Problem: What does the starting binder look like, and how does it sit on MPT46 from Nocardia cyriacigeorgica?

Solution: The target is a thioredoxin-like protein, and the binder is a 76-residue minibinder with a long N-terminal loop and three helices. All structures and binding effects described here are computed predictions; none has been measured.

Target sequence: MFAEKSTDVVAVTGESFDREVLHADGPVLVDFWAPWCTTCRAMAPMIAELAAEHAGRLTVAAIDAAAHPEPAHDYGVVSIPSILLFSGGTVQKRIVGVHTKASLLRELSDFLAAHASSTENLSNRPELEA

Starting binder sequence: QPPKYPYKKKFSKEQIKKMLKRFAKRNGVKLKKDIDKRIDLAEKALKKLHEKLQKENIQDLRPIWEEMDKLVKALQ

Backbone model:
């Protein structure tokens, strides 16, 4: 049906966070929100649009930080709304507060350019002996 | 606005038990006391906290973590 088009934002929990975010095969956007947060809910439509526009190249997840406080605690997400960008199991960027879709796309552009090839992995290892 | 998030949440006692166990495990705390005998108090405390956060439009998550710490310590 339409499941492969991934227009849906994946709901993650404290139990599923490792699997859905840390061990994901590619880059992940995580939206931290709570039921009482009206600004979080106001951002929800643009988050859904971003998910649809980047299907196949970005996993978009959302977590209710009131019901599942552990990931926000683990990653120092003190306030909501906040967006964390993960790649390879680590945080690459933190986007705190309310943003327009244009603003989020600019932040994502840099992130996706740096991490689009991480799913293939070989040519994207710029390691230096330090 | 349409619900793009599957976030219809109920804080059932089972969900609160899972929250406390996960939070304790992450913080290296062993839960030695019977969580079932204390779950009603935990539920009351979390409900009161969430009502306050909603009423005051608080976007800071630290009060949730502080309450979870208190509840976990009471089960230690």
């Amino acid at each position: 049906m339409f499941a492969e088009k991934s227009t849906d934002v994946v709901a993650v929990t404290g139990e599923s966070f490792d699997r859905e975010v840390l061990h994901a095969d590619g880059p992940v956007l995580v939206d931290f929100w709570a039921p009482w947060c009206t600004t979080c809910r106001a951002m929800a439509p643009m988050i859904a649009e971003l998910a649809a526009e980047h299907a196949g190249r970005l996993t978009v997840a959302a977590i209710d930080a009131a019901a599942h406080p552990e990931p926000a605690h683990d990653y120092g997400v003190v306030s909501i709304p906040s967006i964390l960008l993960f790649s390879g199991g680590t945080v690459q960027k933190r986007i705190v507060g309310v943003h327009t879709k244009a603003s989020l796309l600019r932040e994502l552009s840099d992130f996706l350019a740096a991490h689009a090839s991480s799913t293939e992995n070989l040519s994207n290892r710029p390691e230096l002996e330090a | 606005q349409p619900p793009k998030y599957p976030y219809k949440k109920k804080f059932s006692k089972e969900q609160i038990k899972k929250m406390l166990k996960r939070f304790a495990k992450r913080n290296g705390v062993k839960l030695k006391k019977d969580i079932d005998k204390r779950i009603d108090l935990a539920e009351k405390a979390l409900k009161k906290l969430h009502e306050k956060l909603q009423k005051e439009n608080i976007q800071d998550l630290r009060p949730i973590w502080e309450e979870m710490d208190k509840l976990v310590k009471a089960l230690q």

The binder's helix 2 places His50, Leu53 and Gln54 against the target's Trp36. Helix 1 brings Met19, Arg22, Phe23 and Arg26 to the target's Glu15 and the stretch from Ala67 to Asp74, mixing nonpolar packing with charge pairing. In helix 3, Leu61, Ile64 and Trp65 cover target residues including Ala65, Ala66, Val77 and Val78. Between helices 2 and 3, binder Gln59 pairs backbone to backbone with target Ile80. In the N-terminal loop, Tyr5 packs on Trp33 and Phe11 on Ala66 and Ala67. This design is the first parent.

Variant 1: P6R/F23L/I58F/W65T

Problem: What happens if the parent takes P6R in the loop, F23L in helix 1, I58F before helix 3 and W65T within it?

Solution: The variant ranks level with the parent, which stays. Phe23 packs on target Pro69, Glu70 and His73, while Leu23 only grazes His73. Trp65 covers Ala72, His73, Val77 and Val78; Thr65 keeps slight contact with His73 and Val78. Phe58 retains the backbone hydrogen bond to Trp36 and adds packing there, and position 6 stays free of steady contact. The binder also shifts. Perhaps the added aromatic contact offsets what the smaller side chains give up, but the edits are not separated.

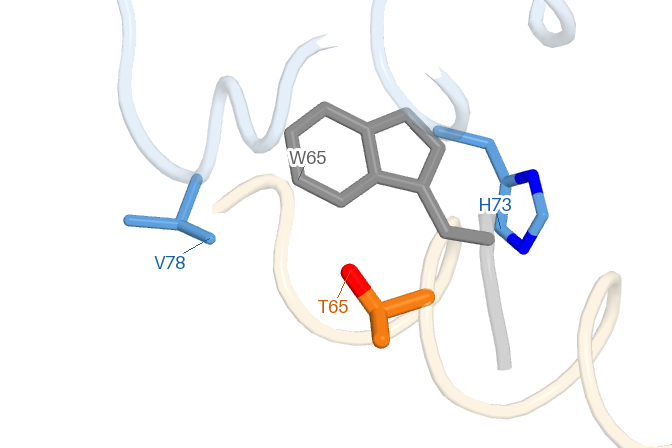
W65T with target His73 and Val78, the old binder laid onto the new pose: old side chain gray, new one orange, target residues blue. Dashes in these pictures mark polar contacts in a single prediction; the text counts only contacts that most of the models share.

Variant 2: P6Y/Y7F/L61I

Problem: How does the parent respond to P6Y and Y7F in the N-terminal loop, together with L61I at the start of helix 3?

Solution: This combination is expected to hurt, so the parent is unchanged. Tyr6 gains packing on target Trp33, and Phe7 makes a glancing contact there. Ile61 keeps Val77, Val78, Ile80 and the backbone pairing with Val78, but loses Leu61's packing on Ala65. That loss is small beside the gains at Trp33, so the contacts do not explain the lower rank.

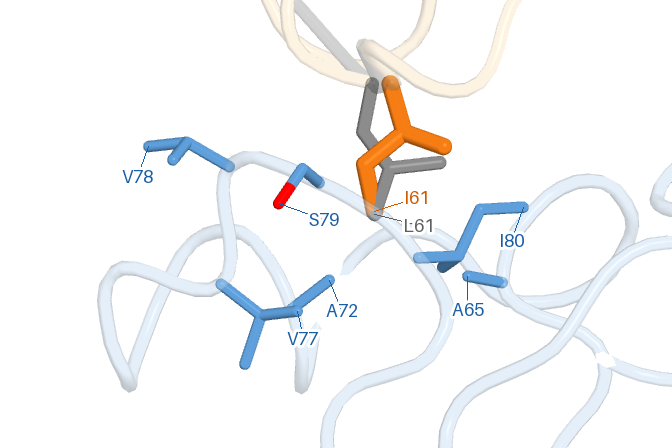
L61I beside target Ala65, Ala72, Val77, Val78, Ser79 and Ile80.

Variant 3: L53W

Problem: What if helix 2 carries a tryptophan instead of Leu53, which packs on target Trp36?

Solution: The variant ranks far lower, and the parent stays. Modelling no longer settles on a dependable placement, so Trp53 has no contacts worth reading. As a single edit, it does carry the blame. The likely reason is size: an indole may be too bulky for the space that leucine fills beside Trp36.

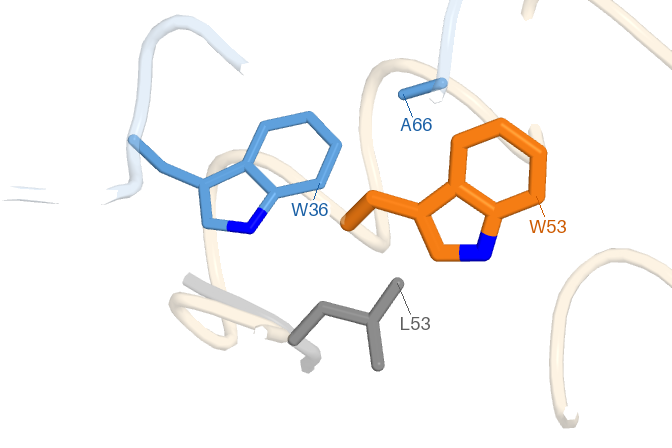
L53W near target Trp36 and Ala66.

Variant 4: Y7M/F23K/D60V

Problem: Can the parent accept Y7M in its loop, F23K in helix 1 and D60V just before helix 3?

Solution: It is expected to hurt badly, and the parent is retained. In the parent, Phe23 packs on target Pro69, Glu70 and His73, Tyr7 has no steady contact and Asp60 only brushes Val78. The variant yields no reliable pose. Lysine lacks the aromatic surface that Phe23 lays on this patch, which may contribute, though the three edits cannot be told apart.

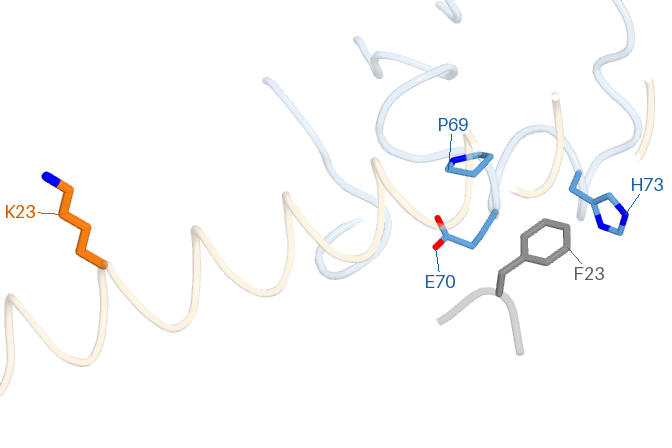
F23K near target Pro69, Glu70 and His73, with the variant laid onto the earlier design's pose.

Variant 5: I58W

Problem: Does a tryptophan suit position 58, where the parent's Ile58 hydrogen-bonds to target Trp36 through its backbone?

Solution: The modelled interaction gets weaker, and the parent stays. Trp58 preserves that backbone bond but adds no steady side-chain packing. Meanwhile, binder Arg22 gives up its salt bridge with Glu15 and its hydrogen bond to His68, and bonds to the backbone of Gly14 instead. One inference is that the large ring brings bulk without useful contact.

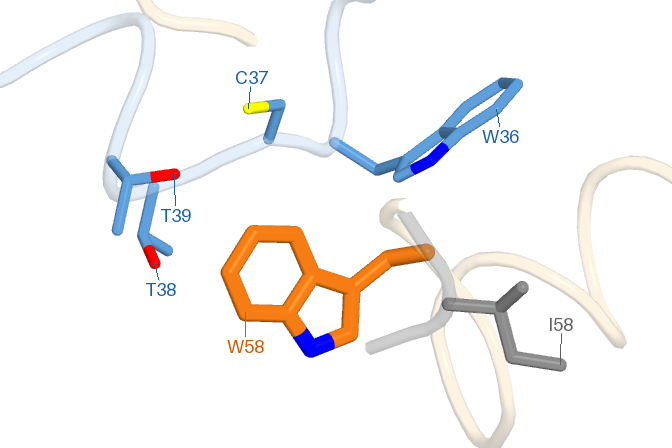
I58W near target Trp36, Cys37, Thr38 and Thr39.

Variant 6: L61P

Problem: What follows when Leu61, which opens helix 3 against target Ala65, Val77, Val78 and Ile80, becomes proline?

Solution: The variant ranks higher and becomes the parent. Pro61 itself does less: it keeps Ala65 and Val78 but loses Val77, Ile80 and the backbone pairing with Val78. The binder shifts, however, bringing Tyr5 onto Val9 and Ile47 and Pro6 onto Val9. Some contacts of Phe11 and Arg22 are lost. The gain plausibly comes from nonpolar loop contacts made elsewhere, not from proline's own packing.

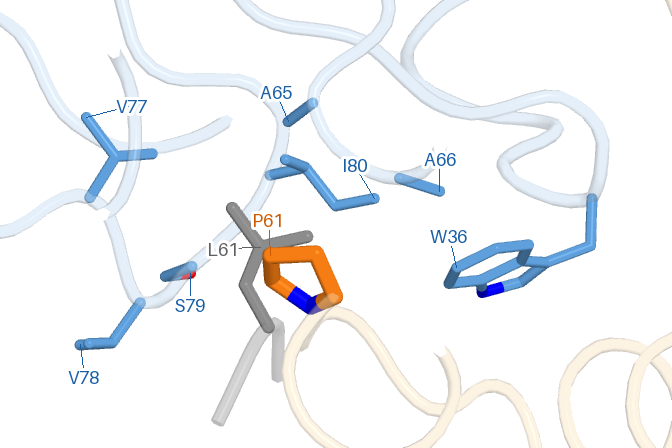
L61P near target Trp36, Ala65, Ala66, Val77, Val78, Ser79 and Ile80.

Variant 7: P6D/H50L/Q59Y/W65I

Problem: How does the new parent take P6D in the loop, H50L in helix 2, Q59Y before helix 3 and W65I within it?

Solution: It ranks far lower, leaving the parent in place. Asp6 loses Pro6's packing on target Val9, Ala11 and Ala62. Leu50 still packs on Trp36, and Tyr59 adds Trp36 and Cys37 while keeping its backbone pairing with Ile80. Ile65 holds Pro69 and His73 but loses Ala66, Ala72 and a hydrogen bond to the backbone of Ala65. The binder shifts, and Tyr5 leaves Val9, Asp31 and Ile47. Isoleucine's smaller, nonpolar side chain may cost contact at position 65, but no edit is isolated.

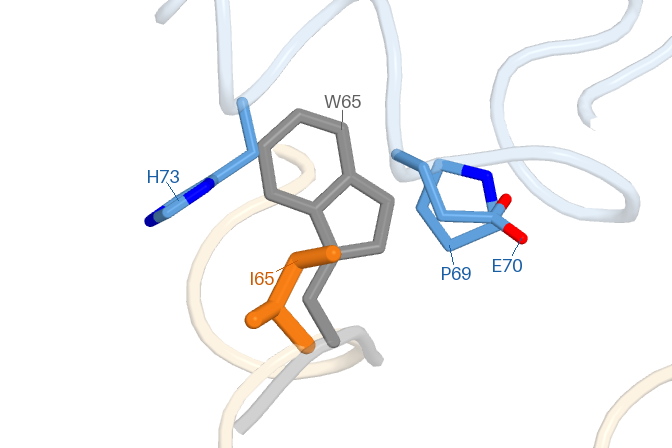
W65I near target Pro69, Glu70 and His73, the old binder laid onto the new pose.

Variant 8: P3L/K9E/P61M

Problem: What do P3L and K9E in the loop do alongside P61M at the start of helix 3?

Solution: Together they are expected to hurt, so the parent remains. Leu3 exchanges target Ala48 for Arg41. Lys9 sits near like-charged Arg41, yet Glu9 finds no steady partner in this pose. Met61 gains Ile80 and a backbone pairing with Val78. The binder shifts; Tyr5 loses its packing and hydrogen bond at Asp31, and Pro6 leaves Val9. Those loop losses may outweigh the gains around position 61, though the cause stays uncertain.

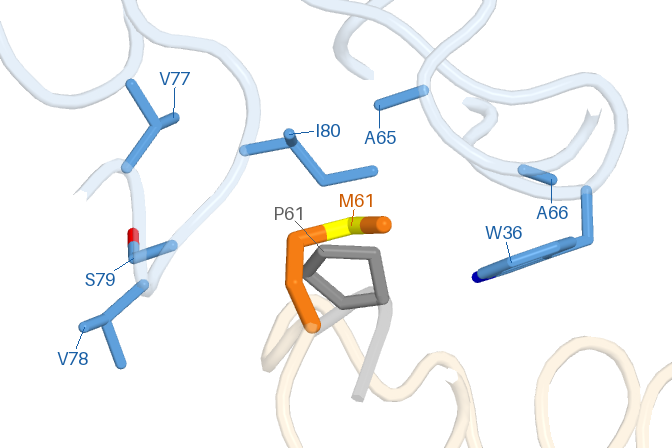
P61M near target Trp36, Ala65, Ala66, Val77, Val78, Ser79 and Ile80.

Variant 9: K9E/F11Y/G28K

Problem: What if K9E is combined with F11Y in the same loop and G28K after the helix 1 contacts?

Solution: The modelled interaction gets stronger, and this variant becomes the parent. Glu9 now forms a salt bridge with target Arg41, where Lys9 had faced a like charge. Tyr11 keeps Pro35, exchanges Ala66 for Ala67 and adds a hydrogen bond to Asp64. Lys28 touches nothing steadily. Opposite charge at position 9 and the added hydroxyl at position 11 both fit the result, but their shares are unknown.

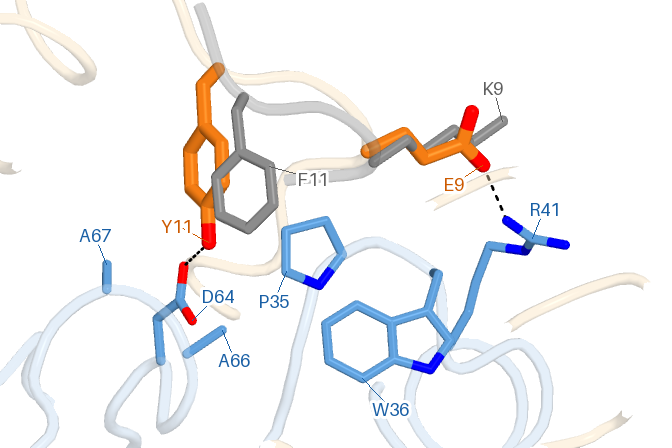
F11Y and K9E with target Pro35, Trp36, Arg41, Asp64, Ala66 and Ala67.

Variant 10: Y5P/L53I/P61Q/I64N

Problem: Can the parent absorb Y5P in the loop, L53I in helix 2, and P61Q and I64N in helix 3?

Solution: The variant ranks far lower; the parent stands. Before the edits, Tyr5 packs widely around target Val9, Trp33 and Ile47 and hydrogen-bonds to Asp31, Leu53 packs on Trp36, Pro61 on Ala65 and Val78, and Ile64 on Trp36 and Ala66. Afterwards the placement is too uncertain to read. Polar Asn64 may suit the nonpolar Trp36 and Ala66 surface poorly, but four edits share the loss.

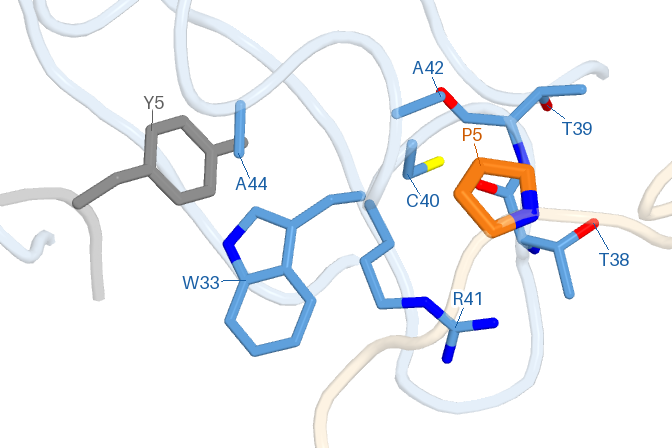
Y5P near target Trp33, Thr38, Thr39, Cys40, Arg41, Ala42 and Ala44, with the variant laid onto the earlier design's pose.

Variant 11: K70E

Problem: Does reversing the charge at position 70 in helix 3 matter?

Solution: It makes no real difference to the ranking, and the parent is kept. Neither Lys70 nor Glu70 of the binder has a steady target contact, which is consistent with the flat result.

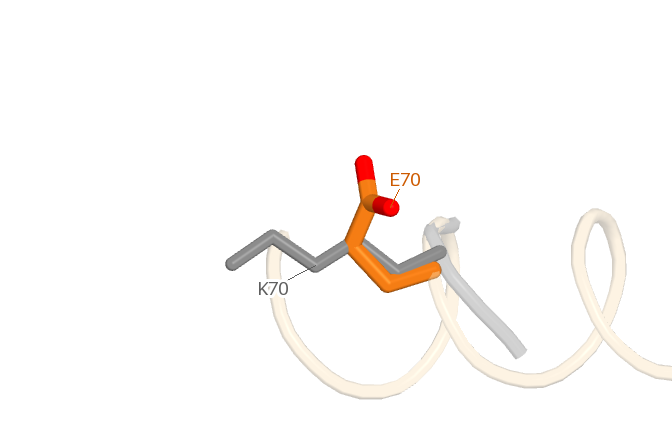
K70E on the binder, with no target residue close enough to draw.

Variant 12: K4V/Y11F/R26Q/L53M

Problem: What becomes of the parent with K4V and Y11F in the loop, R26Q in helix 1 and L53M in helix 2?

Solution: It is expected to hurt severely, and the parent stays. The binder takes a different pose. Val4 swaps a backbone pairing with target Val9 for packing on Trp36; Phe11 loses Pro35, Ala67 and the bond to Asp64; Met53 leaves Trp36. Arg26 had packed on Pro69 and paired with Glu70, while Gln26 packs on Tyr75 and Val91. Glutamine cannot replace arginine's charge pairing, one possible factor among several.

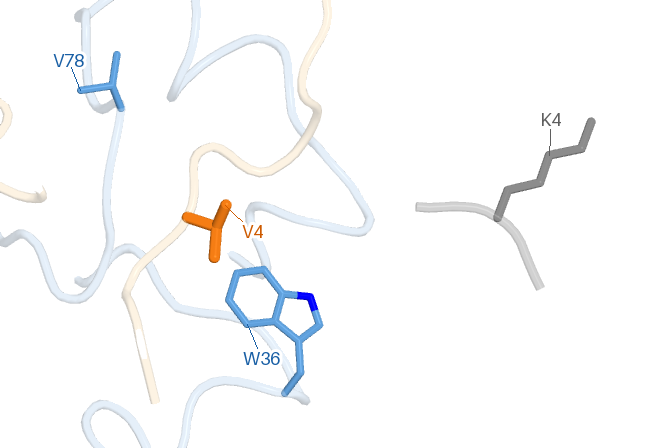
K4V near target Trp36 and Val78, the old binder laid onto the new pose.

Variant 13: Q59S

Problem: Is the longer side chain of Gln59 needed, or will serine do?

Solution: Serine ranks about equal, so the parent carries on. The side-chain hydrogen bond moves from target Thr39 to Ser79, while the backbone pairing and packing at Ile80 persist. That retained backbone link may be why this position tolerates the change.

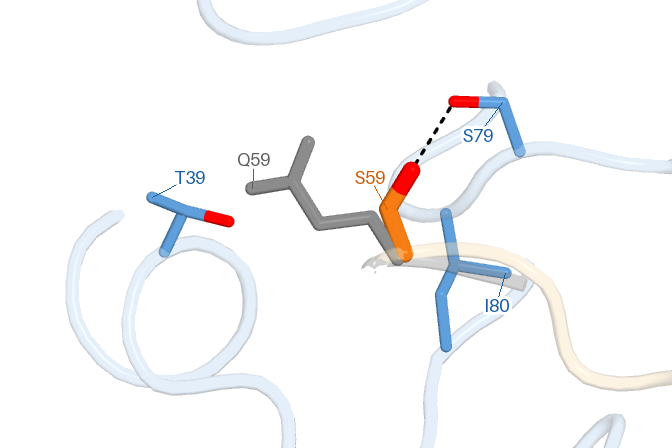
Q59S near target Thr39, Ser79 and Ile80.

Variant 14: P6K/R38Q/H50L/A74Q

Problem: How does the parent fare with P6K in the loop, R38Q and H50L in helix 2, and A74Q in helix 3?

Solution: The variant ranks higher and takes over as the parent. Lys6 gives up Pro6's packing on target Val9, Ala11 and Ala62. Leu50 keeps Trp36 but drops Pro35, and positions 38 and 74 have no steady contact before or after. Tyr7 gains Asp31 and Ala44 as Tyr5 leaves them. Nonpolar Leu50 plausibly suits Trp36, yet the contacts do not show which edit helps.

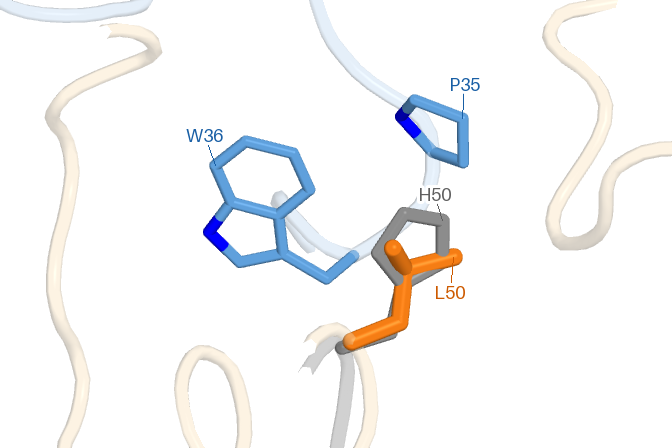
H50L near target Pro35 and Trp36.

Variant 15: K8N/K13R/M19A

Problem: What do K8N in the loop and K13R and M19A in helix 1 change?

Solution: They are expected to hurt strongly, and the parent stays. Asn8 loses a faint touch on target Trp33 and Pro35, and position 13 makes no steady contact either way. Ala19 loses Met19's packing on Ala67. The binder shifts, with Tyr5 leaving Val9 and Ala62 and Tyr7 losing its bond to Asp31. Alanine may simply be too short to replace methionine, though its share is unproven.

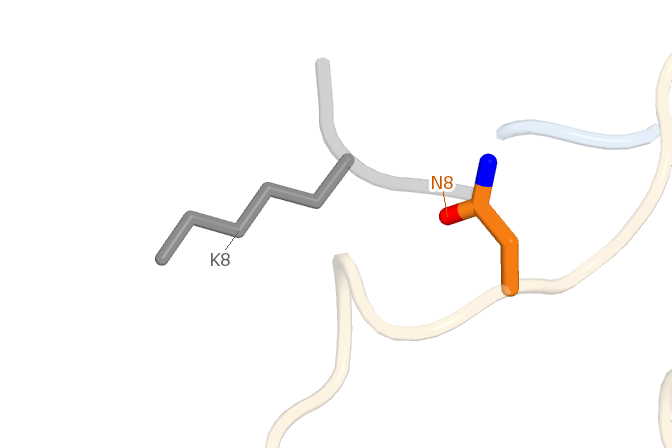
K8N, the old binder laid onto the new pose, with no target residue close enough to draw.

Variant 16: Y11F/R26K/I64K/W65F

Problem: Will the parent tolerate Y11F in the loop, R26K in helix 1, and I64K and W65F in helix 3?

Solution: No: it ranks far lower, and the parent is kept. The parent's Tyr11 bonds to target Asp64, Arg26 pairs with Glu70, Ile64 packs on Trp36 and Ala66, and Trp65 bonds to the backbone of Ala65 while packing on Pro69, Ala72 and His73. No trustworthy pose replaces these. Putting charged Lys64 against a nonpolar surface is a plausible problem, but not an isolated one.

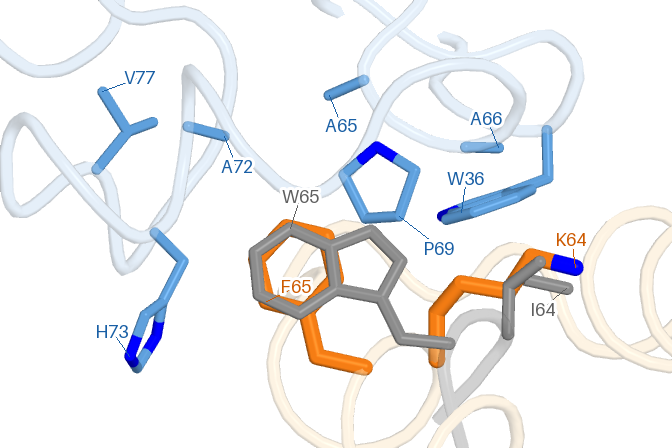
W65F and I64K near target Trp36, Ala65, Ala66, Pro69, Ala72, His73 and Val77.

Variant 17: Q59Y

Problem: Does an aromatic side chain at position 59 improve on glutamine?

Solution: The ranking barely moves, and the parent stays. Tyr59 adds packing on target Trp36 and Cys37 and keeps the backbone pairing with Ile80, while Gln54 also reaches Trp36. The contacts do not explain why this extra packing brings no predicted gain.

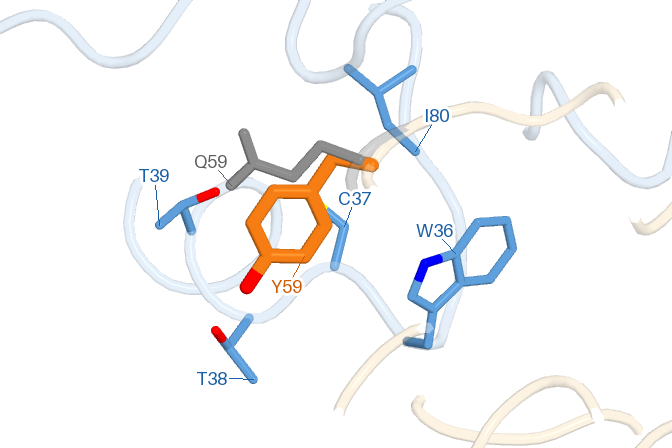
Q59Y near target Trp36, Cys37, Thr38, Thr39 and Ile80.

Variant 18: Y5L/E9R/R22L/Q59E

Problem: What if the parent takes Y5L and E9R in the loop, R22L in helix 1 and Q59E before helix 3?

Solution: The variant ranks about level, so the parent remains. Leu5 keeps target Val9 and gains Ala44 and Ile47, but loses Trp33, Ala11 and Ala62. Arg9 faces like-charged Arg41 in place of a salt bridge. Leu22 packs on Pro69 but abandons Glu15 and His68, while Glu59 adds a bond to Thr39. New nonpolar contacts may balance the lost polar ones.

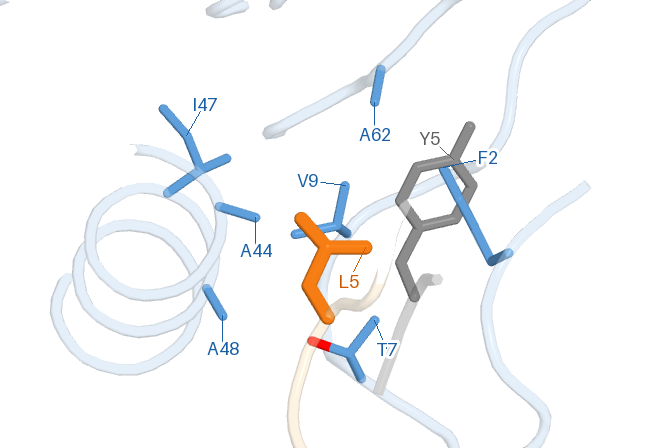
Y5L near target Phe2, Thr7, Val9, Ala44, Ile47, Ala48 and Ala62.

The best design

Problem: Which design finishes on top?

Solution: It is the parent formed by P6K/R38Q/H50L/A74Q, which also carries L61P and K9E/F11Y/G28K. It ranks far above the starting design.

Final binder sequence: QPPKYKYKEKYSKEQIKKMLKRFAKRNKVKLKKDIDKQIDLAEKALKKLLEKLQKENIQDPRPIWEEMDKLVKQLQ

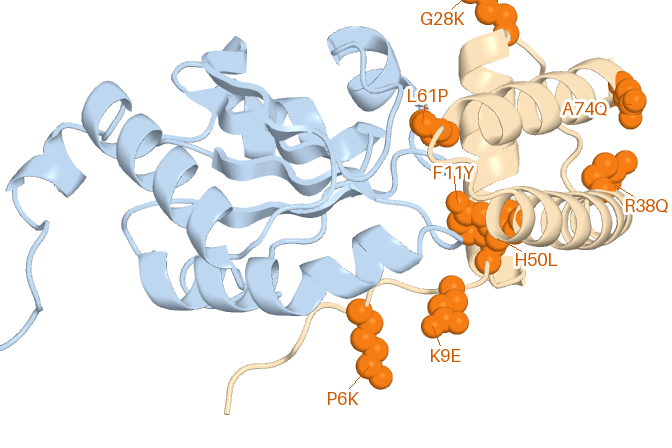
The whole final complex, target pale blue and binder pale orange, with side chains that differ from the start as orange spheres.

What this target wants

Problem: What do the predictions favor in a binder for this site?

Solution: They favor a nonpolar centre on target Trp36. Leu53 is the clearest case: tryptophan alone is strongly unfavorable there, and isoleucine and methionine appear only in combinations that fare badly. Ile64 looks best left nonpolar, since both polar replacements sit in poor combinations. Leucine at position 50 is compatible with the best design, but also appears in a poor one.

Around this centre, Trp65 suits the patch from Ala65 to His73. Its replacements never help, though none is tested alone. Met19 and Arg26 also look worth keeping, with the same doubt. At position 61, proline is the isolated improvement, even though it makes fewer contacts itself.

At the rim, the best design pairs Glu9 with Arg41 and Tyr11 with Asp64. The combination that introduces them helps, but Arg9 later appears in a variant that holds level, so the salt bridge is not shown to be essential. Position 59 accepts serine or tyrosine while its backbone pairing with Ile80 persists.

The predictions advise against excess bulk at positions 53 and 58, and give reason for caution about polar side chains facing Trp36. They also warn against judging an edit by its own contacts alone, because a shift of the whole binder can matter more.